# Minibinder variants against a bacterial YqcC-like protein

The binder covers a surface of helices and loops on a bacterial YqcC-like domain-containing protein, where methionine, proline and aromatic side chains lie among polar and charged ones. All structures and outcomes here are a computational model's reading of the interface, and none was measured in a lab.

Target sequence: MDQHTTDVIDALNALELGLRDLGLWYDARPQAEALASTMPFCYDTLELEQWLQFIFLGRMREILEQGDRLPESCAIIPYVEMLSGAGKQVHPTLVSLIQRVDWSISGESGSGERI

Starting binder, 94 residues: SKKMKVLAFFYKLLAKHVKNKENRKKAEKLAKELKEVAENSKDVKKFKKIANQIIDLMYDKKTGKYDIDERKSGPYKKNPDKTVRKMKKEVEKL

A model of the two together, with the target as the first chain:
């Protein structure tokens, strides 16, 4: 397993642990209709933290388990910034964990356009 | 409006994932205009016009599908065609 894949796995695991430690891990699964939203990030039906838990982590782990090619980029932080500008308060620790995920997927090791 | 600002953000996100380089550059320029309308003039008619122009740049008549790089959008959704269609509907509701 290469270092890029390892870094992504570690970032995803840290994100889950952070959500749990911050009390942001949901006990109840959202309704199927909410999970089936076709809006980016399920903006119309899920909170950021629900989308991370029930959609994003599952999709990324499925990609990794099946040996599928990792996405070239991930840009969740711009969405977090848009939500913050609209009044959502996002814990700084969660922001840092999301930055790590974005960077591990898109960042210095995965992008041919890096310096 | 708040809804216009959110939709403009999502159109910018989709524009970045257009596969064709020339169309991507055009879509990204229009997405900047879309954001400006959403933040300043709030002209619904102009917003819809620009949004439709972006959608047209993404549509591939030969395949009947949207020319979106699924790999770049994969963490968000596996089916960009459904996302584009949903976003068209949300703009129409404005």
């Amino acid at each position: 397993m290469d270092q890029h894949t390892t870094d992504v796995i570690d970032a995803l695991n840290a994100l889950e642990l952070g959500l749990r430690d911050l009390g942001l891990w949901y006990d109840a699964r959202p309704q199927a209709e909410a999970l089936a939203s076709t809006m980016p990030f399920c903006y119309d039906t899920l909170e950021l933290e629900q989308w991370l838990q029930f959609i994003f982590l599952g999709r990324m782990r499925e990609i990794l388990e099946q040996g599928d090619r990792l996405p070239e980029s991930c840009a969740i932080i711009p969405y977090v910034e848009m939500l913050s500008g609209a009044g959502k308060q996002v814990h700084p620790t969660l922001v840092s964990l999301i930055q790590r995920v974005d960077w591990s997927i898109s960042g210095e090791s995965g992008s041919g356009e890096r310096i | 409006s708040k809804k216009m600002k959110v939709l403009a953000f999502f159109y910018k996100l989709l524009a970045k994932h257009v596969k064709n380089k020339e169309n991507r550059k055009k879509a990204e320029k229009l997405a900047k205009e879309l954001k400006e309308v959403a933040e300043n003039s709030k002209d619904v008619k102009k917003f819809k016009k620009i949004a439709n122009q972006i959608i047209d740049l993404m549509y591939d008549k030969k395949t009947g599908k949207y020319d979106i790089d699924e790999r770049k959008s994969g963490p968000y959704k596996k089916n960009p065609d459904k996302t584009v269609r949903k976003m068209k509907k949300e703009v129409e509701k404005l």

In the starting design, binder helix 1 rests against the target's M39–Y43 loop and P78–M82 helix. Binder helix 4 reaches target residues including F41, R59 and E72, while helix 5 lies along the target's T38, M39 and P40. Every mutation is in the binder. Each variant is built on and compared with the current lead, which is initially the starting design.

## 1. K86N

Binder K86, in helix 5, lies against the target's M39. With asparagine there, predicted binding is weaker. N86 forms a hydrogen bond to target T38 but leaves M39, which binder E90 now touches. The shorter side chain probably gives up more in packing than the new bond returns.

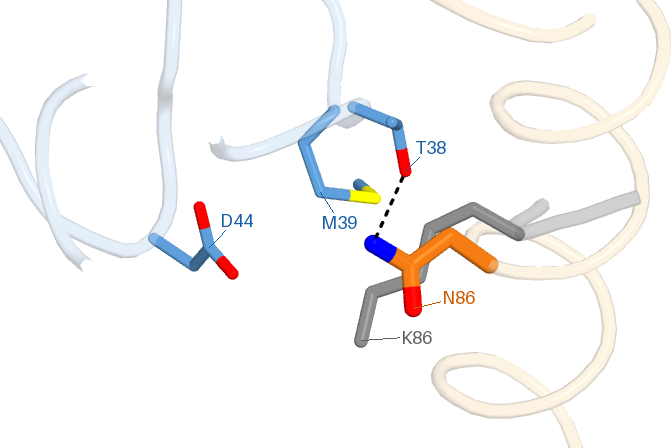
K86N near target T38, M39 and D44, with the old side chain in gray, the new one in orange and target residues in blue. Throughout, dashed lines are the polar contacts of just the one model drawn; the text goes by what most predictions agree on, which may be fewer bonds.

## 2. F10I

The ring of binder F10, in helix 1, touches the target's M39, P40, Y43, Y79 and M82. The isoleucine variant underperforms in silico. I10 keeps only P40 and Y43 of those partners, suggesting that a smaller, branched side chain cannot span this hydrophobic patch.

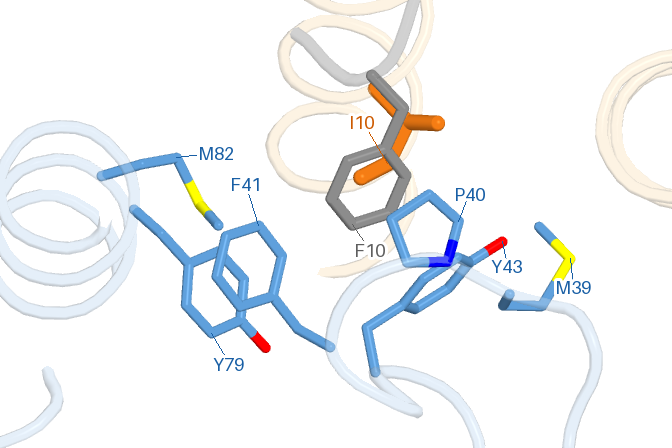
F10I among target M39, P40, Y43, Y79 and M82.

## 3. K72L

Leucine replaces binder K72, a helix 4 residue resting on the target's E72. Predicted binding is about the same, and the mutation is not kept. L72 only grazes target S73, so the lysine's contact appears to contribute little despite the opposite charges.

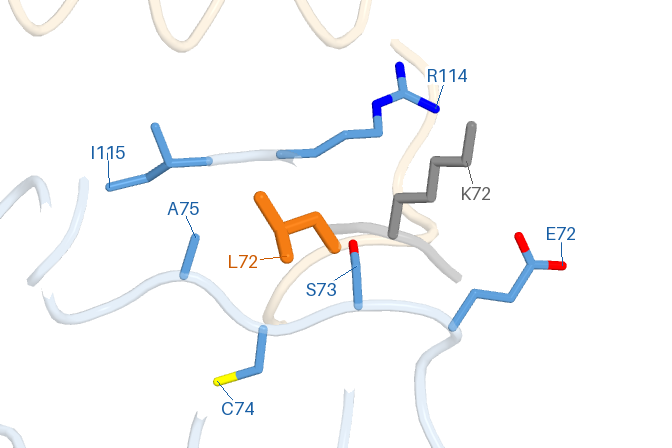
K72L beside target E72, S73 and C74.

## 4. G74L+K78N

Both binder positions meet the target's R59: G74 in helix 4 through a backbone hydrogen bond, and K78 in the following loop through a contact that brings two positive charges together. The pair outperforms the start in silico and becomes the current lead. Neither new residue holds a steady target contact in this prediction. Relief of charge repulsion is a plausible reason, as is leucine's greater preference for helices, but the two effects cannot be separated.

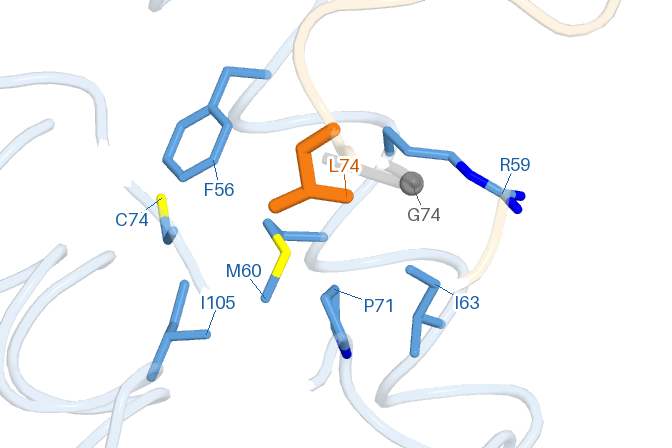
G74L with target F56, R59, M60 and P71.

## 5. K2F+K82Y

Binder K2 in helix 1 touches the target's A86, and binder K82 in helix 5 touches the target's T38. Making both aromatic gives a far poorer predicted binder. F2 reaches target L83, A86 and K88, while Y82 has no steady partner. The binder shifts, and its F10 trades target M39 for F41. That displacement may explain the loss, and either mutation could cause it.

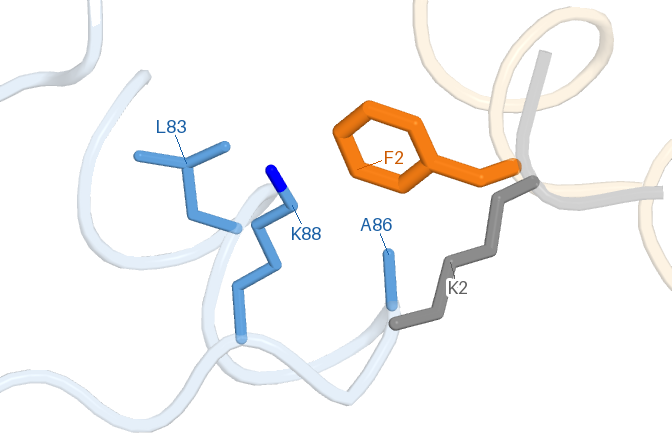
K2F near target L83, A86 and K88, with the old binder overlaid on the new pose.

## 6. P75F

In the current lead, P75 of helix 4 contacts the target's F41. Phenylalanine leaves predicted binding essentially unchanged and is not carried forward. F75 touches target W51 as well as F41, and the contacts do not explain why the added packing brings no benefit.

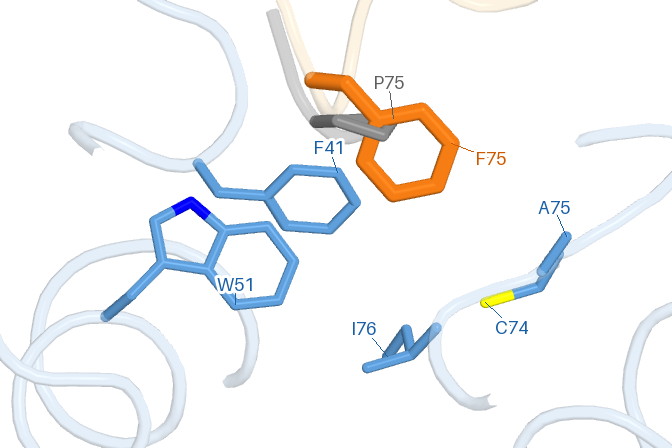
P75F beside target F41 and W51.

## 7. L13K

Binder L13, in helix 1, only brushes the target's F41. A lysine here underperforms in silico. K13 lies against target F41 and I115, and the binder changes position. Placing a charge among nonpolar side chains likely costs more than these contacts supply.

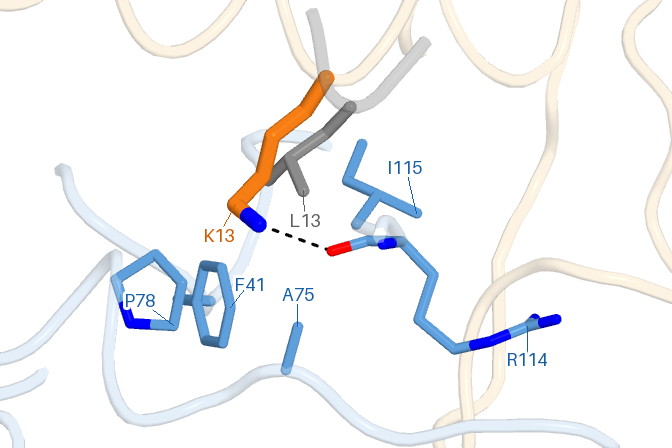
L13K with target F41, P78 and I115.

## 8. K86R

Arginine replaces the binder's helix 5 lysine that leans on target M39. Predicted binding is stronger, and K86R joins G74L+K78N in the current lead. R86 retains the M39 contact, packs against and hydrogen-bonds to target T38, and forms a salt bridge with target D44. Its length and guanidinium group seem to allow packing and polar bonding together, where asparagine traded one for the other.

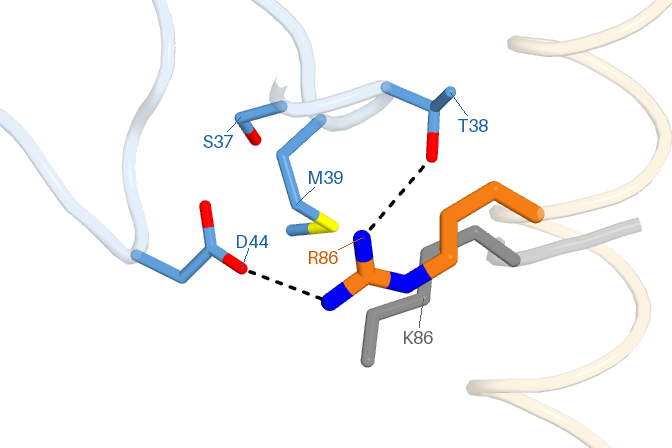
K86R with target T38, M39 and D44.

## 9. T83L

Binder T83, in helix 5, hydrogen-bonds to the backbone of target T38 and touches target P40. Leucine makes the design a poorer predicted binder. L83 still meets P40 but has no hydroxyl group, so the lost hydrogen bond is the likely cost.

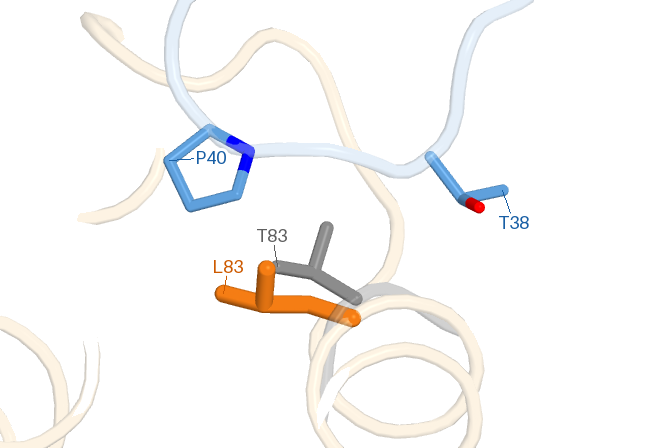
T83L beside target T38 and P40.

## 10. R71L+R86K

Binder R71, in helix 4, sits near the like-charged target R69, while binder R86 engages the target's T38, M39 and D44. Replacing both weakens predicted binding. L71 finds no lasting contact, K86 keeps only target M39, and the pose moves. Undoing variant 8 probably accounts for at least part of the decline, leaving the effect of R71L uncertain.

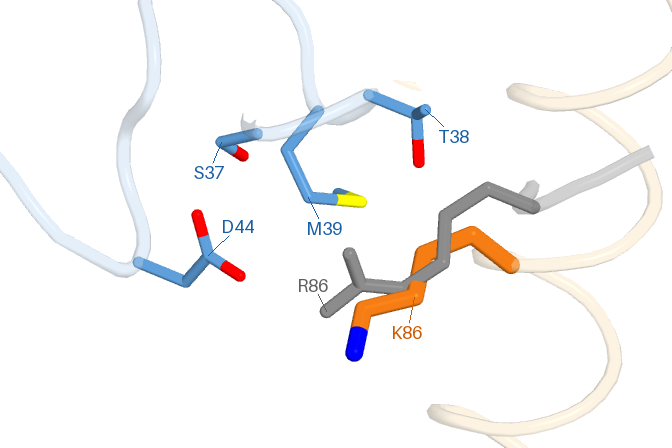
R86K with target T38, M39 and D44.

## 11. F10L+K77D

Binder F10 spans the target's methionine and tyrosine patch, and binder K77, in the loop after helix 4, touches target I55. This variant underperforms the current lead in silico. L10 reaches only target P40, D77 skims target T38 and R59, and binder R86 loses its hydrogen bond to T38. The reduced packing echoes F10I, although the aspartate may also contribute.

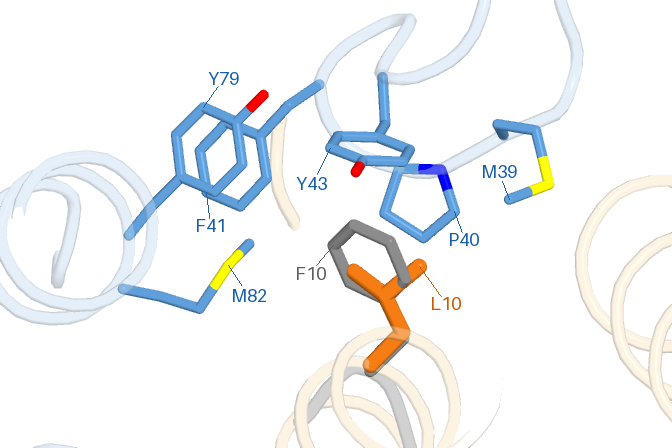
F10L among target M39, P40, Y43, Y79 and M82.

## 12. K72M

In the current lead, K72 makes only glancing contact with the target's E72 and S73. Methionine performs about equally in silico, so the lysine stays. M72 settles against target S73. Taken with K72L, this suggests a position that tolerates nonpolar side chains without gaining from them.

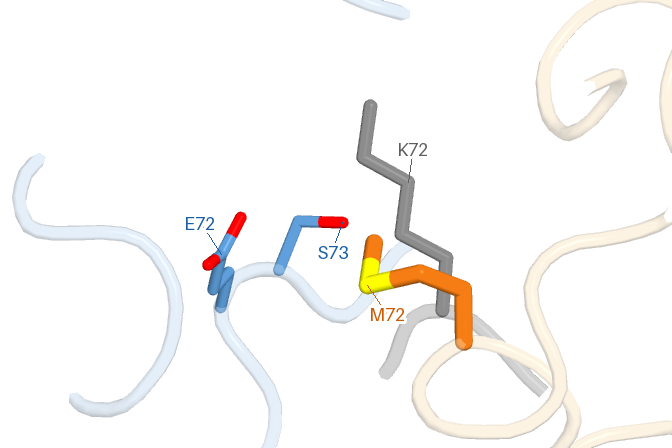
K72M beside target E72 and S73.

## 13. F10E+L74H

Binder F10 covers the patch around target Y43, and in the current lead L74 rests on the target's F56, M60 and P71. With glutamate and histidine in their places, predicted binding is far weaker. The binder cannot be placed reliably, so there are no new contacts to interpret. A charge in the hydrophobic patch is a plausible cause, but the histidine's share is unknown.

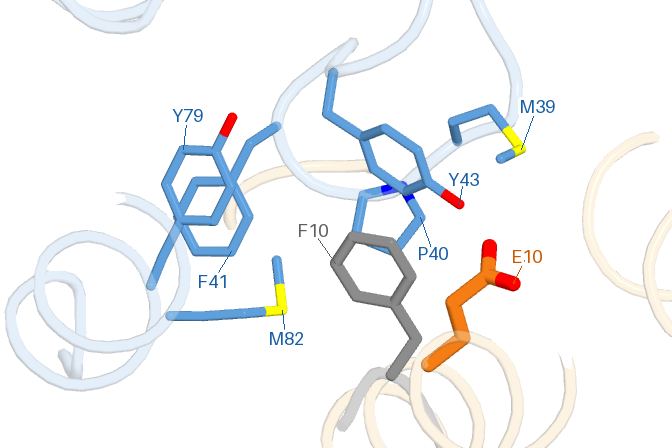
F10E with target M39, P40, Y43, Y79 and M82.

## 14. Y76F

This mutation removes the hydroxyl from binder Y76, a helix 4 residue that touches target P40 in the current lead. Predicted binding holds level, and tyrosine is retained. F76 makes the same contact, so the ring appears sufficient in this pose.

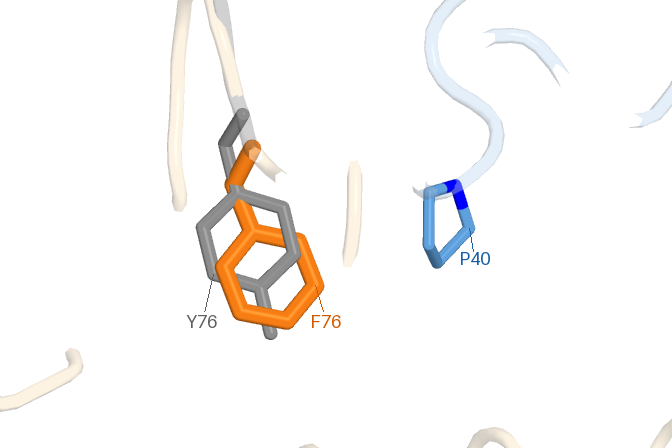
Y76F beside target P40.

## 15. F10L+K72E

Leucine replaces binder F10 on the hydrophobic patch, and glutamate replaces binder K72 at the fringe of target E72 and S73. The result is a poorer predicted binder. L10 again holds only target P40, binder E72 meets the like-charged target E72, and binder R86 lets go of target T38. Lost ring packing fits the other F10 variants, and repulsion may add to it.

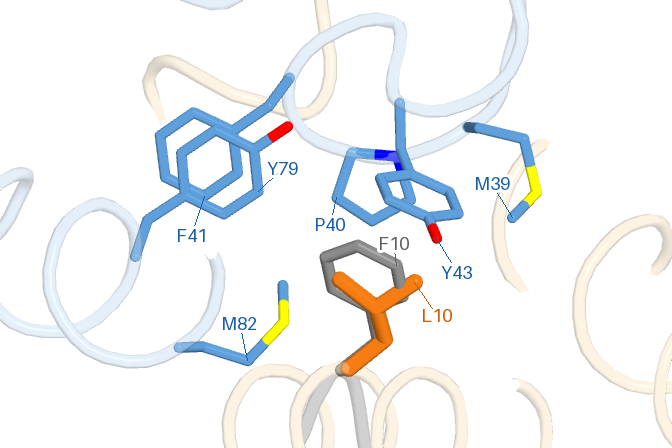
F10L with target M39, P40, Y43, Y79 and M82.

## 16. L74F

Binder L74, which lies on the target's F56, M60 and P71, becomes phenylalanine. The variant roughly matches the current lead in silico and is not adopted. F74 has no steady target contact, which implies that the leucine's packing is not essential.

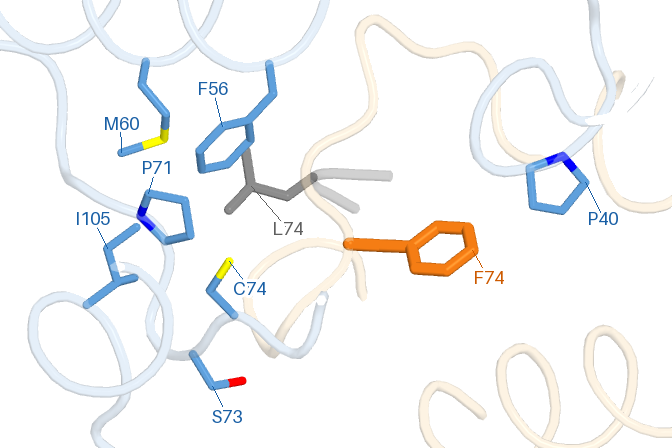
L74F near target F56, M60 and P71.

## 17. F10Y+L74Y

Tyrosines replace binder F10, on the patch around target Y43, and binder L74, against target F56, M60 and P71. This pair underperforms by a wide margin in silico and yields no dependable pose. Since position 74 tolerates phenylalanine, a poorly accommodated hydroxyl at position 10 is one possible reason, but neither tyrosine is tested alone.

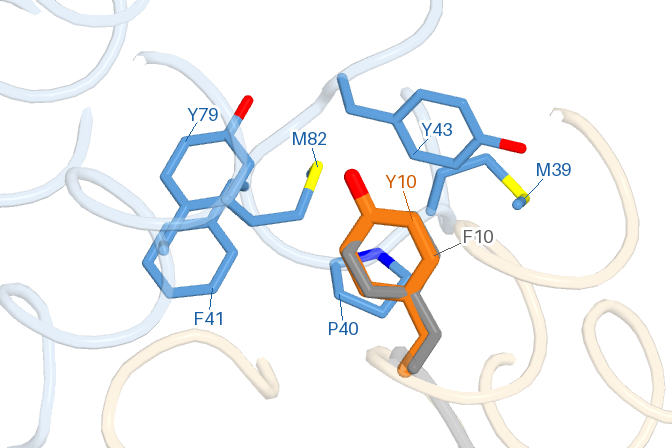
F10Y among target M39, P40, Y43, Y79 and M82.

## 18. K77L

Binder K77, in the loop after helix 4, contacts the target's I55. With leucine, predicted binding is far stronger, and the variant becomes the current lead. L77 packs against target P40, and its backbone hydrogen-bonds to target R59. Other contacts form too: binder L13 reaches P40, the backbone of binder L74 bonds to R59, and binder R71 bonds to the backbone of target L70. Although binder positions 74 and 75 lose some packing, the nonpolar side chain seems to seat the loop and its neighbors better.

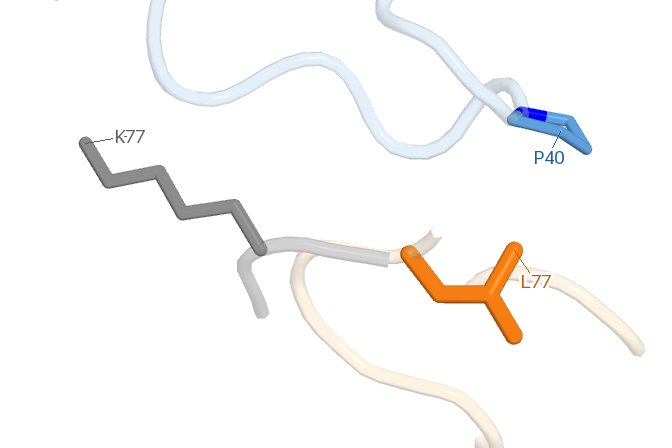
K77L beside target P40, with the old binder overlaid on the new pose.

## 19. L74G+Y76G

Binder L74 now touches and hydrogen-bonds to target R59, while binder Y76 lies against target F41 and A75 and bonds to the backbone of each. Two glycines make a poorer predicted binder. G74 barely reaches target S73, and G76 keeps only the backbone bond to F41. Lost side-chain contacts and a more flexible helix 4 are both plausible causes, and neither mutation can be singled out.

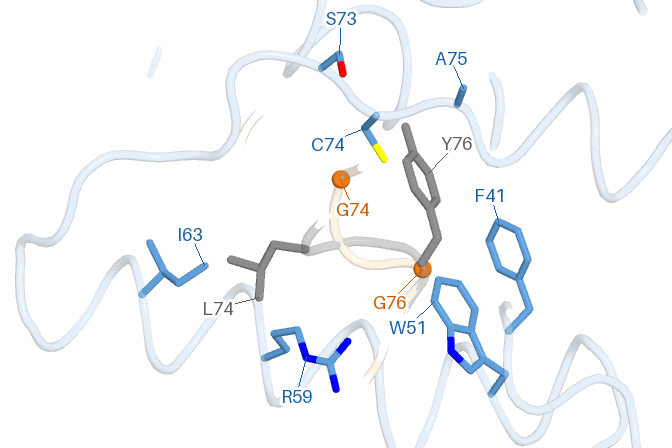
Y76G and L74G with target F41, R59, S73 and A75.

## The best design and what the predictions favor

The best design is variant 18, which carries G74L+K77L+K78N+K86R. It is a far better predicted binder than the start, and its interface is modelled with confidence.

Final binder: SKKMKVLAFFYKLLAKHVKNKENRKKAEKLAKELKEVAENSKDVKKFKKIANQIIDLMYDKKTGKYDIDERKSLPYLNNPDKTVRRMKKEVEKL

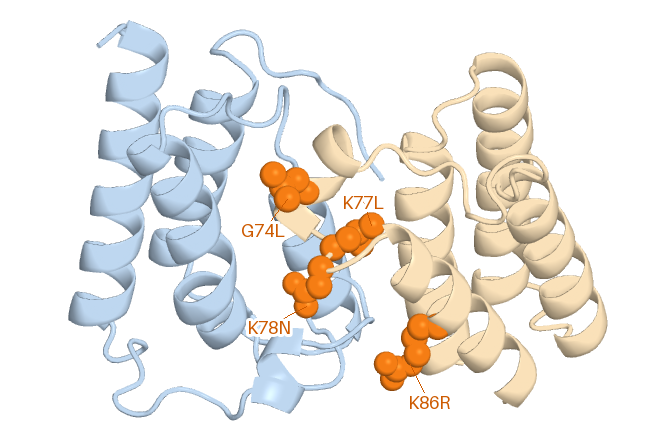
The whole final complex, with the target in pale blue, the binder in pale orange and side chains that differ from the start as orange spheres.

The predictions favor a binder that surrounds the target's T38–D44 loop with nonpolar packing and well-placed polar groups. In binder helix 1, phenylalanine is preferred at position 10, where every variant carrying a replacement fares worse, and leucine is preferred over lysine at 13. In helix 5, T83 supplies a hydroxyl for the backbone of target T38, and R86 has the reach and charge to engage target T38, M39 and D44 together.

Around the binder loop, the predictions favor leucine at 77 against target P40, along with the pairing of L74 and an uncharged N78 near target R59. An aromatic ring at binder position 76 is probably worth keeping, whereas the single mutations tried at 72 and 75 make little difference.

The predictions disfavor smaller side chains at binder position 10, a positive charge at 13, loss of the hydroxyl at 83 and a shorter side chain at 86. They also disfavor glycines at both 74 and 76, aromatic residues at both 2 and 82, and polar replacements at both 10 and 74, though that evidence applies only to the pairs.